# Side-chain preferences of a nanobody against a TfoX/Sxy family protein

A phenylalanine on a helix near the end of the target chain offered an aromatic surface within a site that also held a leucine, a glutamate and several arginines. The target was a TfoX/Sxy family protein from Rhodobacterales, possibly a single domain of it, and the binder was a nanobody. All structures and binding outcomes here came from computation rather than experiment.

Target sequence: MDQHSIAVGKLKNIGPTVARRLNEIGIHSKSDLERVGVVTAYCEVKQRYPEASIPVCYYLYSLEGALKNQHWDEIGDDVKLSLKERANRFWNALS

Starting nanobody: EVQLVESGGGLVQAGGSLRLSCAASGFTVSDYTMGWYRQAPGKQRVVVASILIGGSTIYANSVKGRFTISRDNAKNTVYLQMNSLKPEDTAVYYCARIIVTEVGSLASWGQGTQVTVSS

Predicted structure:
């Protein structure tokens, strides 16, 4: 099946608010999220909503789980640490 | 094949302006975070400006208010408008496609274009 037909809002862990914020940065499908990457998607949303509280576990782990069809709380601790470290490196590259 | 080709550099008097262009091929610029970096002689390459996928921009403090990063998706090109240039802006300017990998490395650079600001 064409993976471009899987709307990002239909992925596990992705609710209406997260889906809308992803859509605003050009991520409409699972394929878009795979191309952009979880860390980049998280950092882009956080940049657009700098006043909002965006918990790491809610976005980073939820987006990773969405790509793996895995509940966010089942993400391994080593993967969680890697995601957080990569997010920090992305911010450092931009500033 | 990913390519980034910078142009628009040159010699300019202090207070002057230049517009740098970065023509990209092999990928769509609006799908990635893009940035301009610069490297002065004997110094490390440092970020000057970034444009995020969603269109938000980030600037180094030293250029804020003077430089503007933008992109033209129809031409697959990223620009750096540099106004009120100072001798301290003298450097080779590089365009980059910024990709976050498991090791955090930036993926692609252009060849660079020289900007020289005379007093």
């Amino acid at each position: 099946m064409d993976q471009h037909s899987i709307a990002v809002g239909k992925l596990k862990n992705i609710g209406p608010t997260v889906a809308r914020r992803l859509n605003e940065i050009g991520i409409h499908s699972k394929s878009d999220l795979e191309r952009v990457g979880v860390v980049t998607a998280y950092c882009e949303v956080k940049q657009r909503y700098p006043e909002a509280s965006i918990p790491v576990c809610y976005y980073l782990y939820s987006l990773e789980g969405a790509l793996k069809n895995q509940h966010w709380d089942e993400i391994g601790d080593d993967v969680k640490l890697s995601l957080k470290e990569r997010a920090n490196r992305f911010w450092n590259a931009l500033s | 094949e990913v390519q980034l080709v910078e142009s628009g550099g040159g010699l300019v008097q202090a207070g002057g302006s230049l517009r740098l262009s970065c023509a990209a091929s092999g990928f769509t610029v609006s799908d990635y975070t893009m940035g301009w970096y610069r490297q002065a002689p004997g110094k490390q390459r440092v970020v000057v400006a970034s444009i995020l996928i969603g269109g938000s921009t980030i600037y180094a403090n030293s250029v804020k208010g003077r430089f503007t990063i933008s992109r033209d998706n129809a031409k697959n090109t990223v620009y750096l408008q540099m106004n009120s240039l100072k001798p301290e802006d003298t450097a080779v300017y590089y365009c980059a496609r910024i990709i976050v990998t498991e090791v955090g490395s930036l993926a692609s650079w252009g060849q660079g274009t020289q900007v020289t600001v005379s007093s």

Residues are numbered sequentially along each chain, without an antibody numbering scheme. In the starting model, binder T33 in CDR1 and V100 in CDR3 lay against that phenylalanine, target F90. CDR2 gathered around target E44, and the binder framework met target A93, L94 and S95. Each design was made from the best one so far, called the template, and compared with it. All mutations were in the binder.

## V100E/G104D

The double mutation V100E/G104D scored below the template. V100 had rested against target V39, R86 and F90, while G104 only grazed target R89. The variant could not be placed reliably on the target. A carboxylate beside nonpolar side chains may have been costly, but this design did not separate the two mutations.

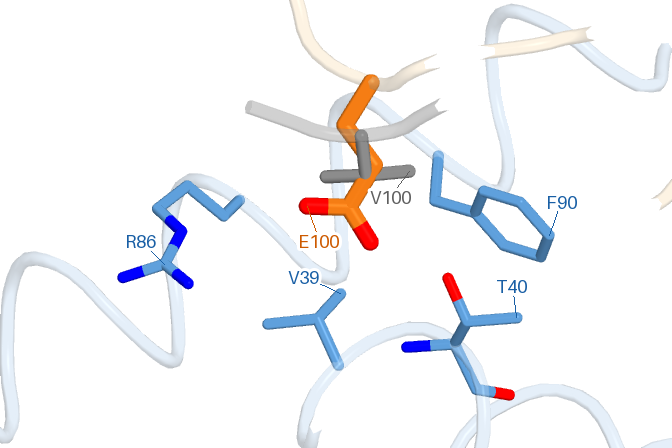
V100E, overlaid on the earlier pose, near target V39, T40, R86 and F90, with the old side chain gray, the new one orange and target residues blue. Each close-up shows one of several predicted models, with close polar atoms joined by dashes; the description keeps to bonds found in a majority of the models.

## G104D

G104D alone also weakened predicted binding. Although target R89 offered a possible salt bridge, no dependable pose emerged. CDR3 may have needed the small size or backbone freedom of glycine, and the starting design remained the template.

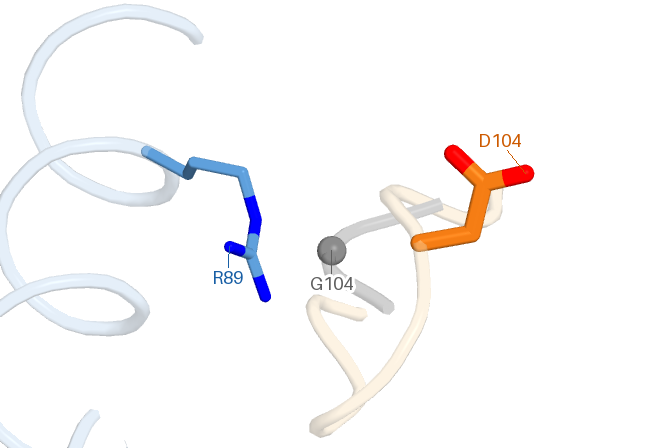
G104D beside target R89.

## G54A/V100P

G54A/V100P scored above the template and replaced it. In CDR2, A54 kept the backbone hydrogen bond to target E44, lost the one to target R48 and gained contact with target I25. P100 retained valine's contacts with target V39 and F90 but not R86. Elsewhere, binder T33 and S50 gained packing against target L94, and S50 hydrogen-bonded to its backbone. Binder D31 lost its packing and salt bridge with target R35, and binder T33 its hydrogen bond to target E44. The added methyl group or a stiffer CDR3 could have helped, but neither mutation was tested alone.

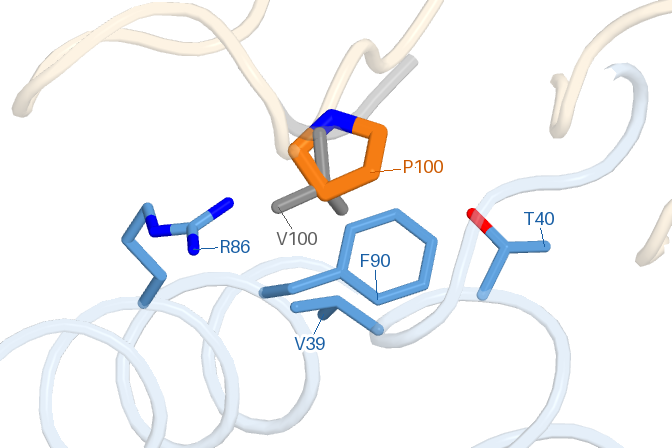
V100P with target V39, T40, R86 and F90.

## I98L/A107L

Predicted affinity was lower with I98L/A107L, both in CDR3. I98 had touched target F90 and L94, whereas L98 met target A93 instead. Contacts from binder T33 to target L94 and binder I58 to target W91 also disappeared. Position 107 made no consistent contact in either form, so the altered branching at 98 was the likelier, though unproven, cause.

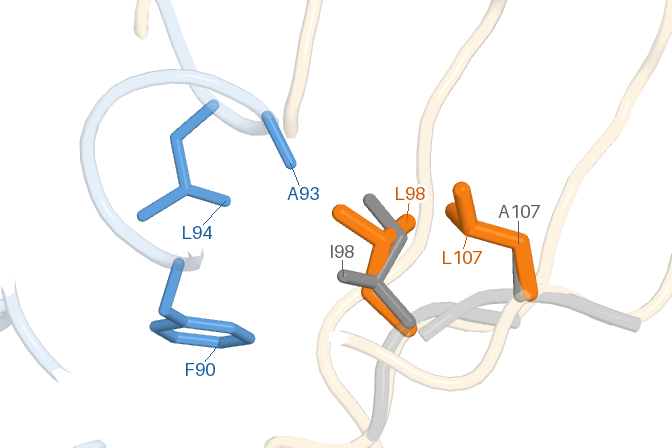
I98L/A107L with target F90, A93 and L94.

## L52N

L52N scored far below the template. This CDR2 leucine had lain against target E44 and L94, and the asparagine variant had no reliable pose. A shorter, polar side chain probably could not replace its hydrocarbon bridge between two target helices.

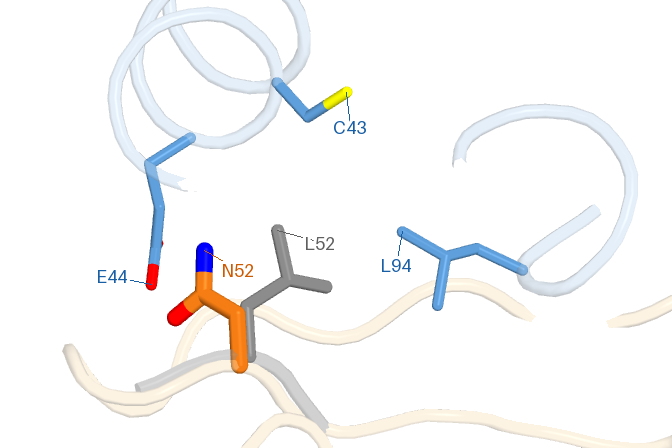
L52N, overlaid on the earlier pose, with target C43, E44 and L94.

## I98Y

I98Y made predicted binding much weaker. Isoleucine had fitted against target F90 and L94, but with tyrosine the placement of the binder became uncertain. The ring may have been too large for a space suited to a compact, branched side chain.

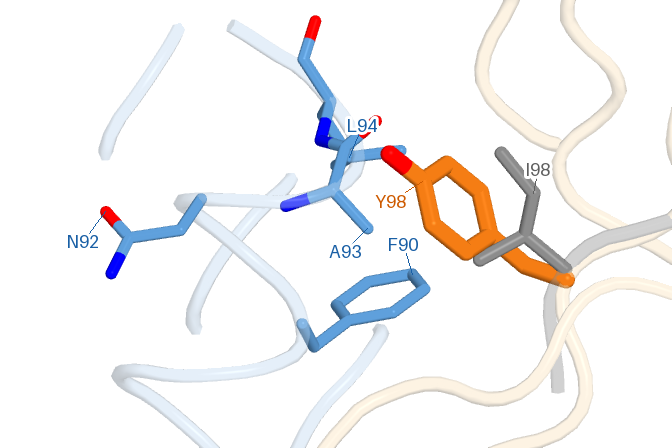
I98Y, overlaid on the earlier pose, with target F90, N92, A93 and L94.

## P100L

P100L lowered predicted affinity. Proline had contacted both target V39 and F90, while leucine kept only F90. The compact ring probably fitted between the two more closely, and its restraint on the loop may also have mattered.

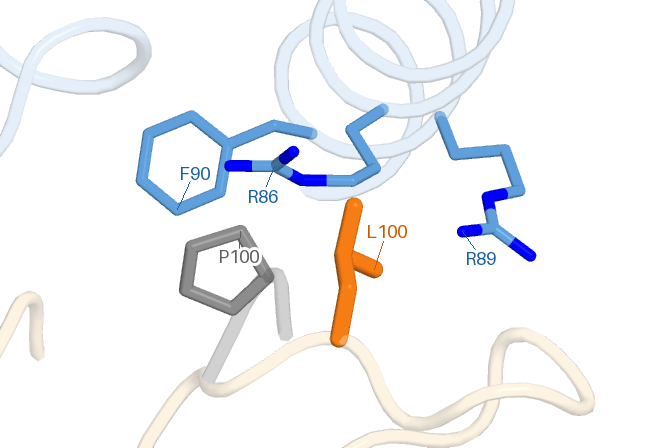
P100L, with the earlier binder overlaid on the new pose, near target R86, R89 and F90.

## S56D

Predicted binding was stronger with S56D, which was carried forward. The CDR2 serine had only brushed target E44, Q47 and R48, whereas aspartate lay against R48 and formed a salt bridge with it. Binder L52 also gained contact with target Q47. The new charge pair apparently outweighed the loss of packing from binder T33 to target L94 and binder I58 to target W91, and of a backbone hydrogen bond from binder T57 to target Q47.

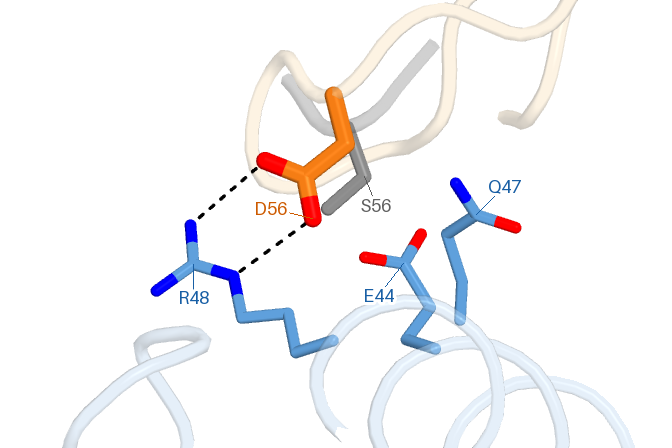
S56D with target E44, Q47 and R48.

## E102R

E102R scored far below the template. This CDR3 glutamate had made a backbone hydrogen bond to target R89, and the variant yielded no trustworthy pose. Arginine could in principle make the same backbone bond, so repulsion from target R86 and R89 was a more plausible explanation.

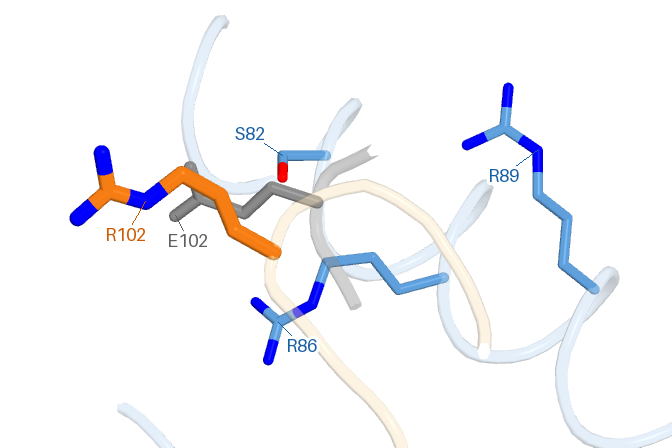
E102R with target S82, R86 and R89.

## T33V

T33V raised predicted affinity and became part of the template. Threonine had touched target F90, and valine reached both F90 and L94. Binder I58 shifted from target L94 to W91, while binder D56 came close to the like charge of target E44. Threonine had already lost its hydrogen bond to that glutamate, so exchanging its hydroxyl for a methyl probably added nonpolar contact at little cost.

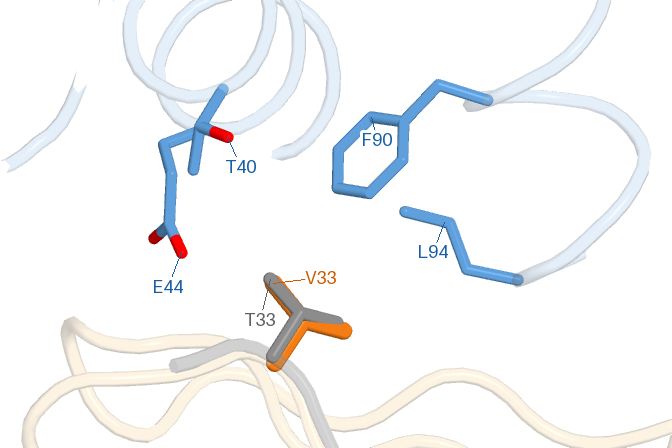
T33V with target T40, E44, F90 and L94.

## V33I/T101P

The V33I/T101P design scored below the template. I33 kept valine's contacts and added target T40. In CDR3, P101 gave up threonine's backbone hydrogen bond to target R89 and took over target V39 and F90 from binder P100. Binder D56 also lost its packing against target R48. New contacts from binder T57, I58 and E102 to target Q47, L94 and V38, respectively, did not compensate. Consecutive prolines may have shifted the loop unfavorably.

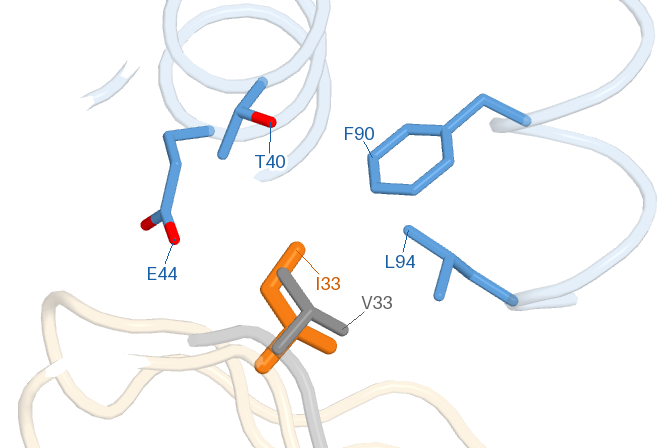
V33I in the double mutant, with target T40, E44, F90 and L94.

## T101I

T101I left predicted binding essentially unchanged and was not kept. Isoleucine made the same backbone hydrogen bond to target R89 as threonine had, suggesting that this position contributed mainly through its main chain.

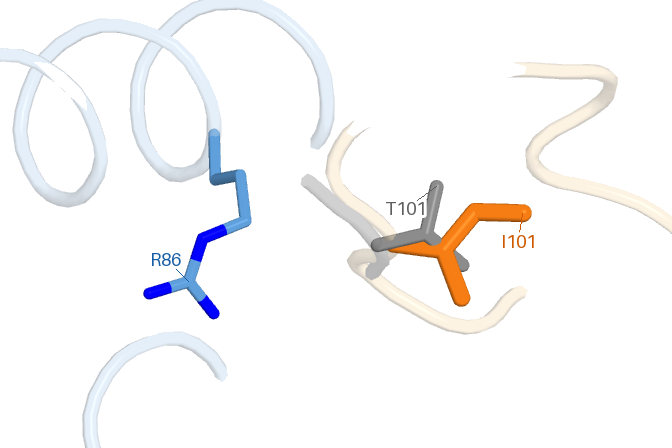
T101I beside target R86.

## S50L

Predicted affinity was much lower with S50L. The CDR2 serine had sat against target L94 and hydrogen-bonded to its backbone, and the leucine variant could not be positioned with confidence. Leucine removed the hydroxyl and probably crowded a close approach between the chains.

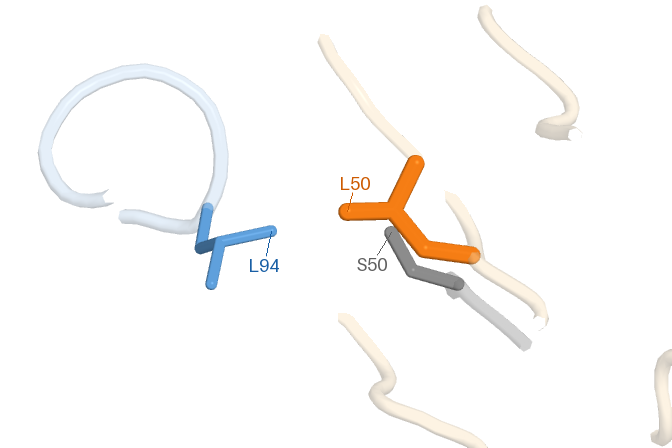
S50L beside target L94.

## V33I

On its own, V33I scored about level with the template, which kept valine. Isoleucine again added target T40 to F90 and L94, and binder T57, I58 and S105 gained contacts with target Q47, L94 and F90, respectively. These additions brought no clear benefit. The neutral result pointed to T101P, alone or in combination, as the liability in V33I/T101P.

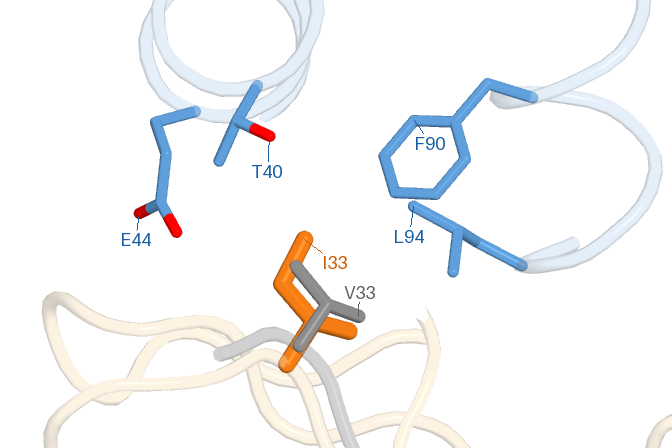
V33I with target T40, E44, F90 and L94.

## A54W

A54W gave much weaker predicted binding. Alanine had touched target I25 and made a backbone hydrogen bond to target E44. Tryptophan spread over target I25, G26, V36 and E44 and hydrogen-bonded to the I25 backbone, but the bond to E44 was gone. Its bulk may have disturbed the seating of the CDR2 backbone.

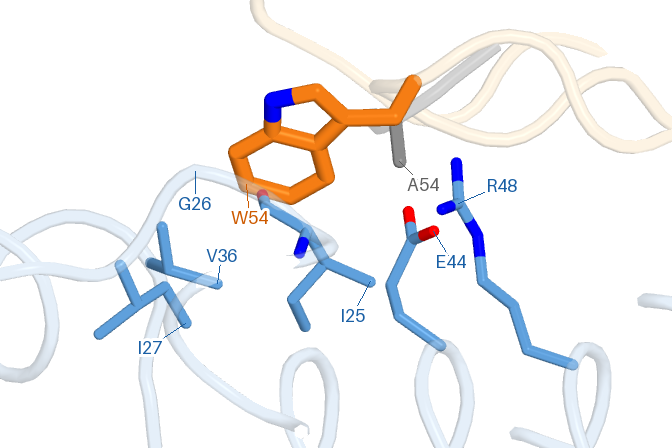
A54W with target I25, G26, I27, V36, E44 and R48.

## I58S

I58S scored below the template. The CDR2 isoleucine had covered target Q47, W91 and S95, whereas serine offered only a hydrogen bond to Q47. Binder V33 and I98 both lost contact with target L94, although binder V47 gained target A93 and the binder T57 backbone bonded to target Q47. The polar gains apparently did not repay the lost packing.

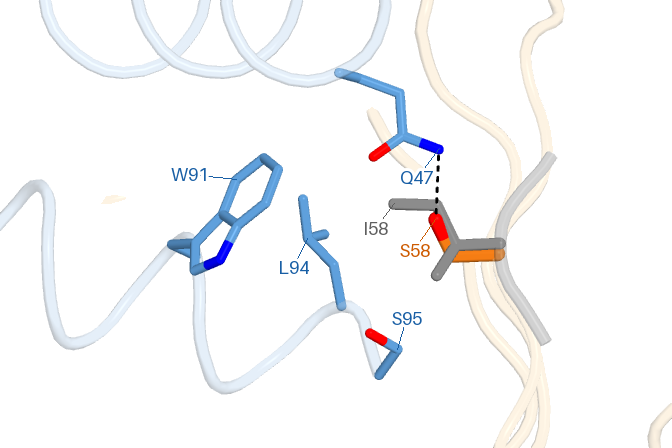
I58S with target Q47, W91, L94 and S95.

## I53Y

With I53Y, predicted affinity was far lower. Tyrosine preserved this CDR2 position's backbone hydrogen bond to target E44 and added packing against target V36 and E44. The contacts did not explain the decline.

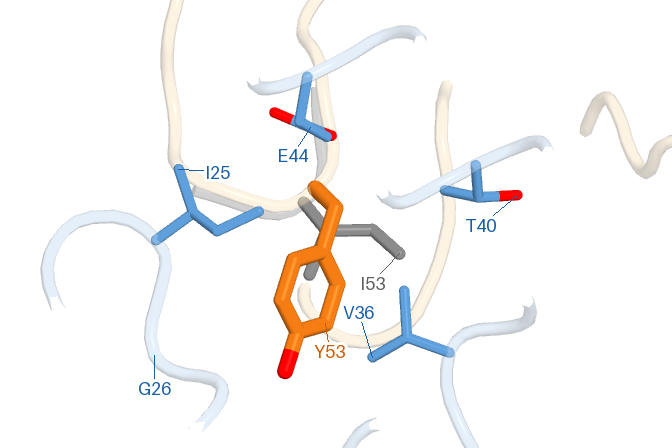
I53Y with target I25, G26, V36, T40 and E44.

## P100W

P100W scored far below the template. Tryptophan kept proline's contacts with target V39 and F90 and also reached target R86 and R89. Target L94 lost contact with binder I98 and gained it with binder I58. As with leucine, a larger residue lacking proline's backbone restraint seemed to suit this position poorly.

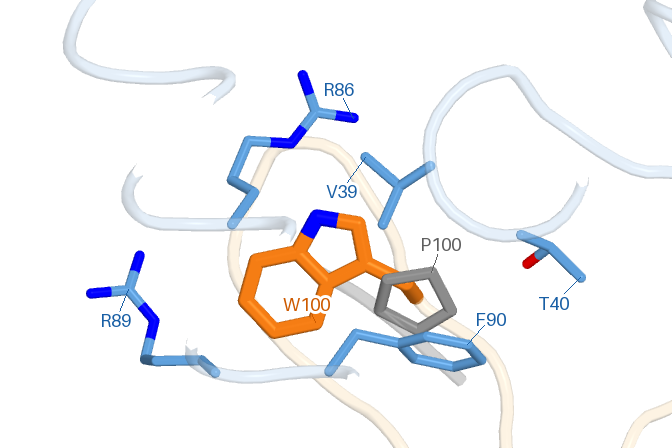
P100W with target V39, T40, R86, R89 and F90.

## L52D

L52D sharply weakened predicted binding. Leucine had contacted target E44, Q47 and L94, and no reliable pose was found with aspartate. Repulsion from target E44 may have contributed, but neutral asparagine had also fared badly, making lost nonpolar packing the simpler shared explanation.

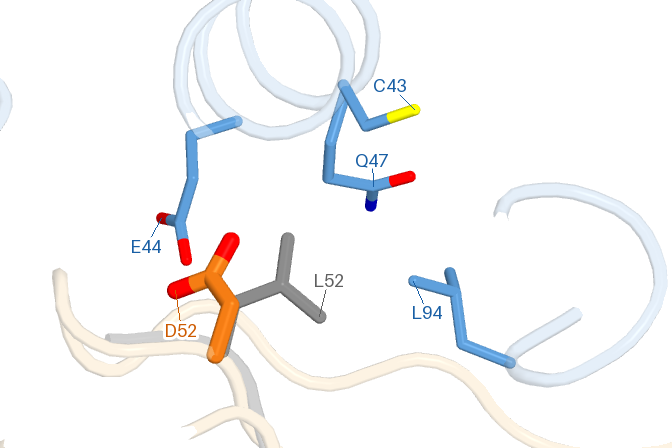
L52D, overlaid on the earlier pose, with target C43, E44, Q47 and L94.

## T33V/G54A/S56D/V100P

The best design overall carried T33V/G54A/S56D/V100P. It scored far above the starting nanobody, and its interface was predicted with confidence.

Final nanobody: EVQLVESGGGLVQAGGSLRLSCAASGFTVSDYVMGWYRQAPGKQRVVVASILIAGDTIYANSVKGRFTISRDNAKNTVYLQMNSLKPEDTAVYYCARIIPTEVGSLASWGQGTQVTVSS

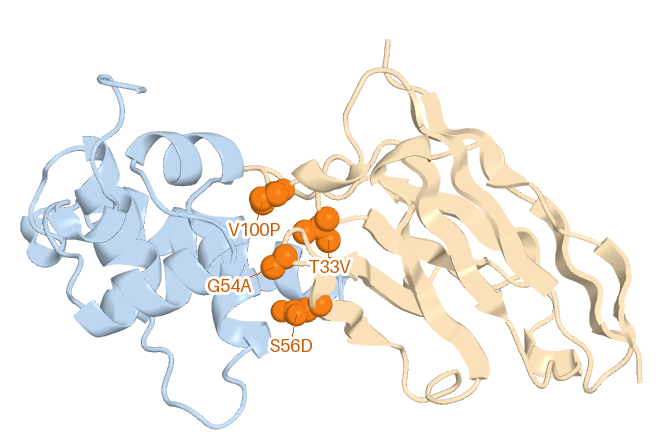
The final complex, with the target pale blue, the binder pale orange and the side chains that differ from the start as orange spheres.

The predictions favored compact nonpolar side chains around target F90 and L94: valine or isoleucine at binder position 33, leucine at 52, isoleucine at 98 and proline at 100, with isoleucine at 58 extending the patch to target W91. Binder S50 and Y37 hydrogen-bonded to the neighboring target backbone. The binder's own backbone held target E44 through positions 53 and 54, where isoleucine and alanine were preferred to aromatic residues, and target R89 through positions 101 and 102. Negative charge was favored at specific places, with binder D56 paired with target R48 and binder E102 beside target R86.

The predictions argued against large aromatic residues at binder positions 53, 54, 98 and 100, leucine at 50 or 100, and short polar residues at 52 or 58. They also disfavored arginine at 102, aspartate at 104 and probably proline at 101. Close fit and well-placed charge appeared to matter more than touching additional target residues.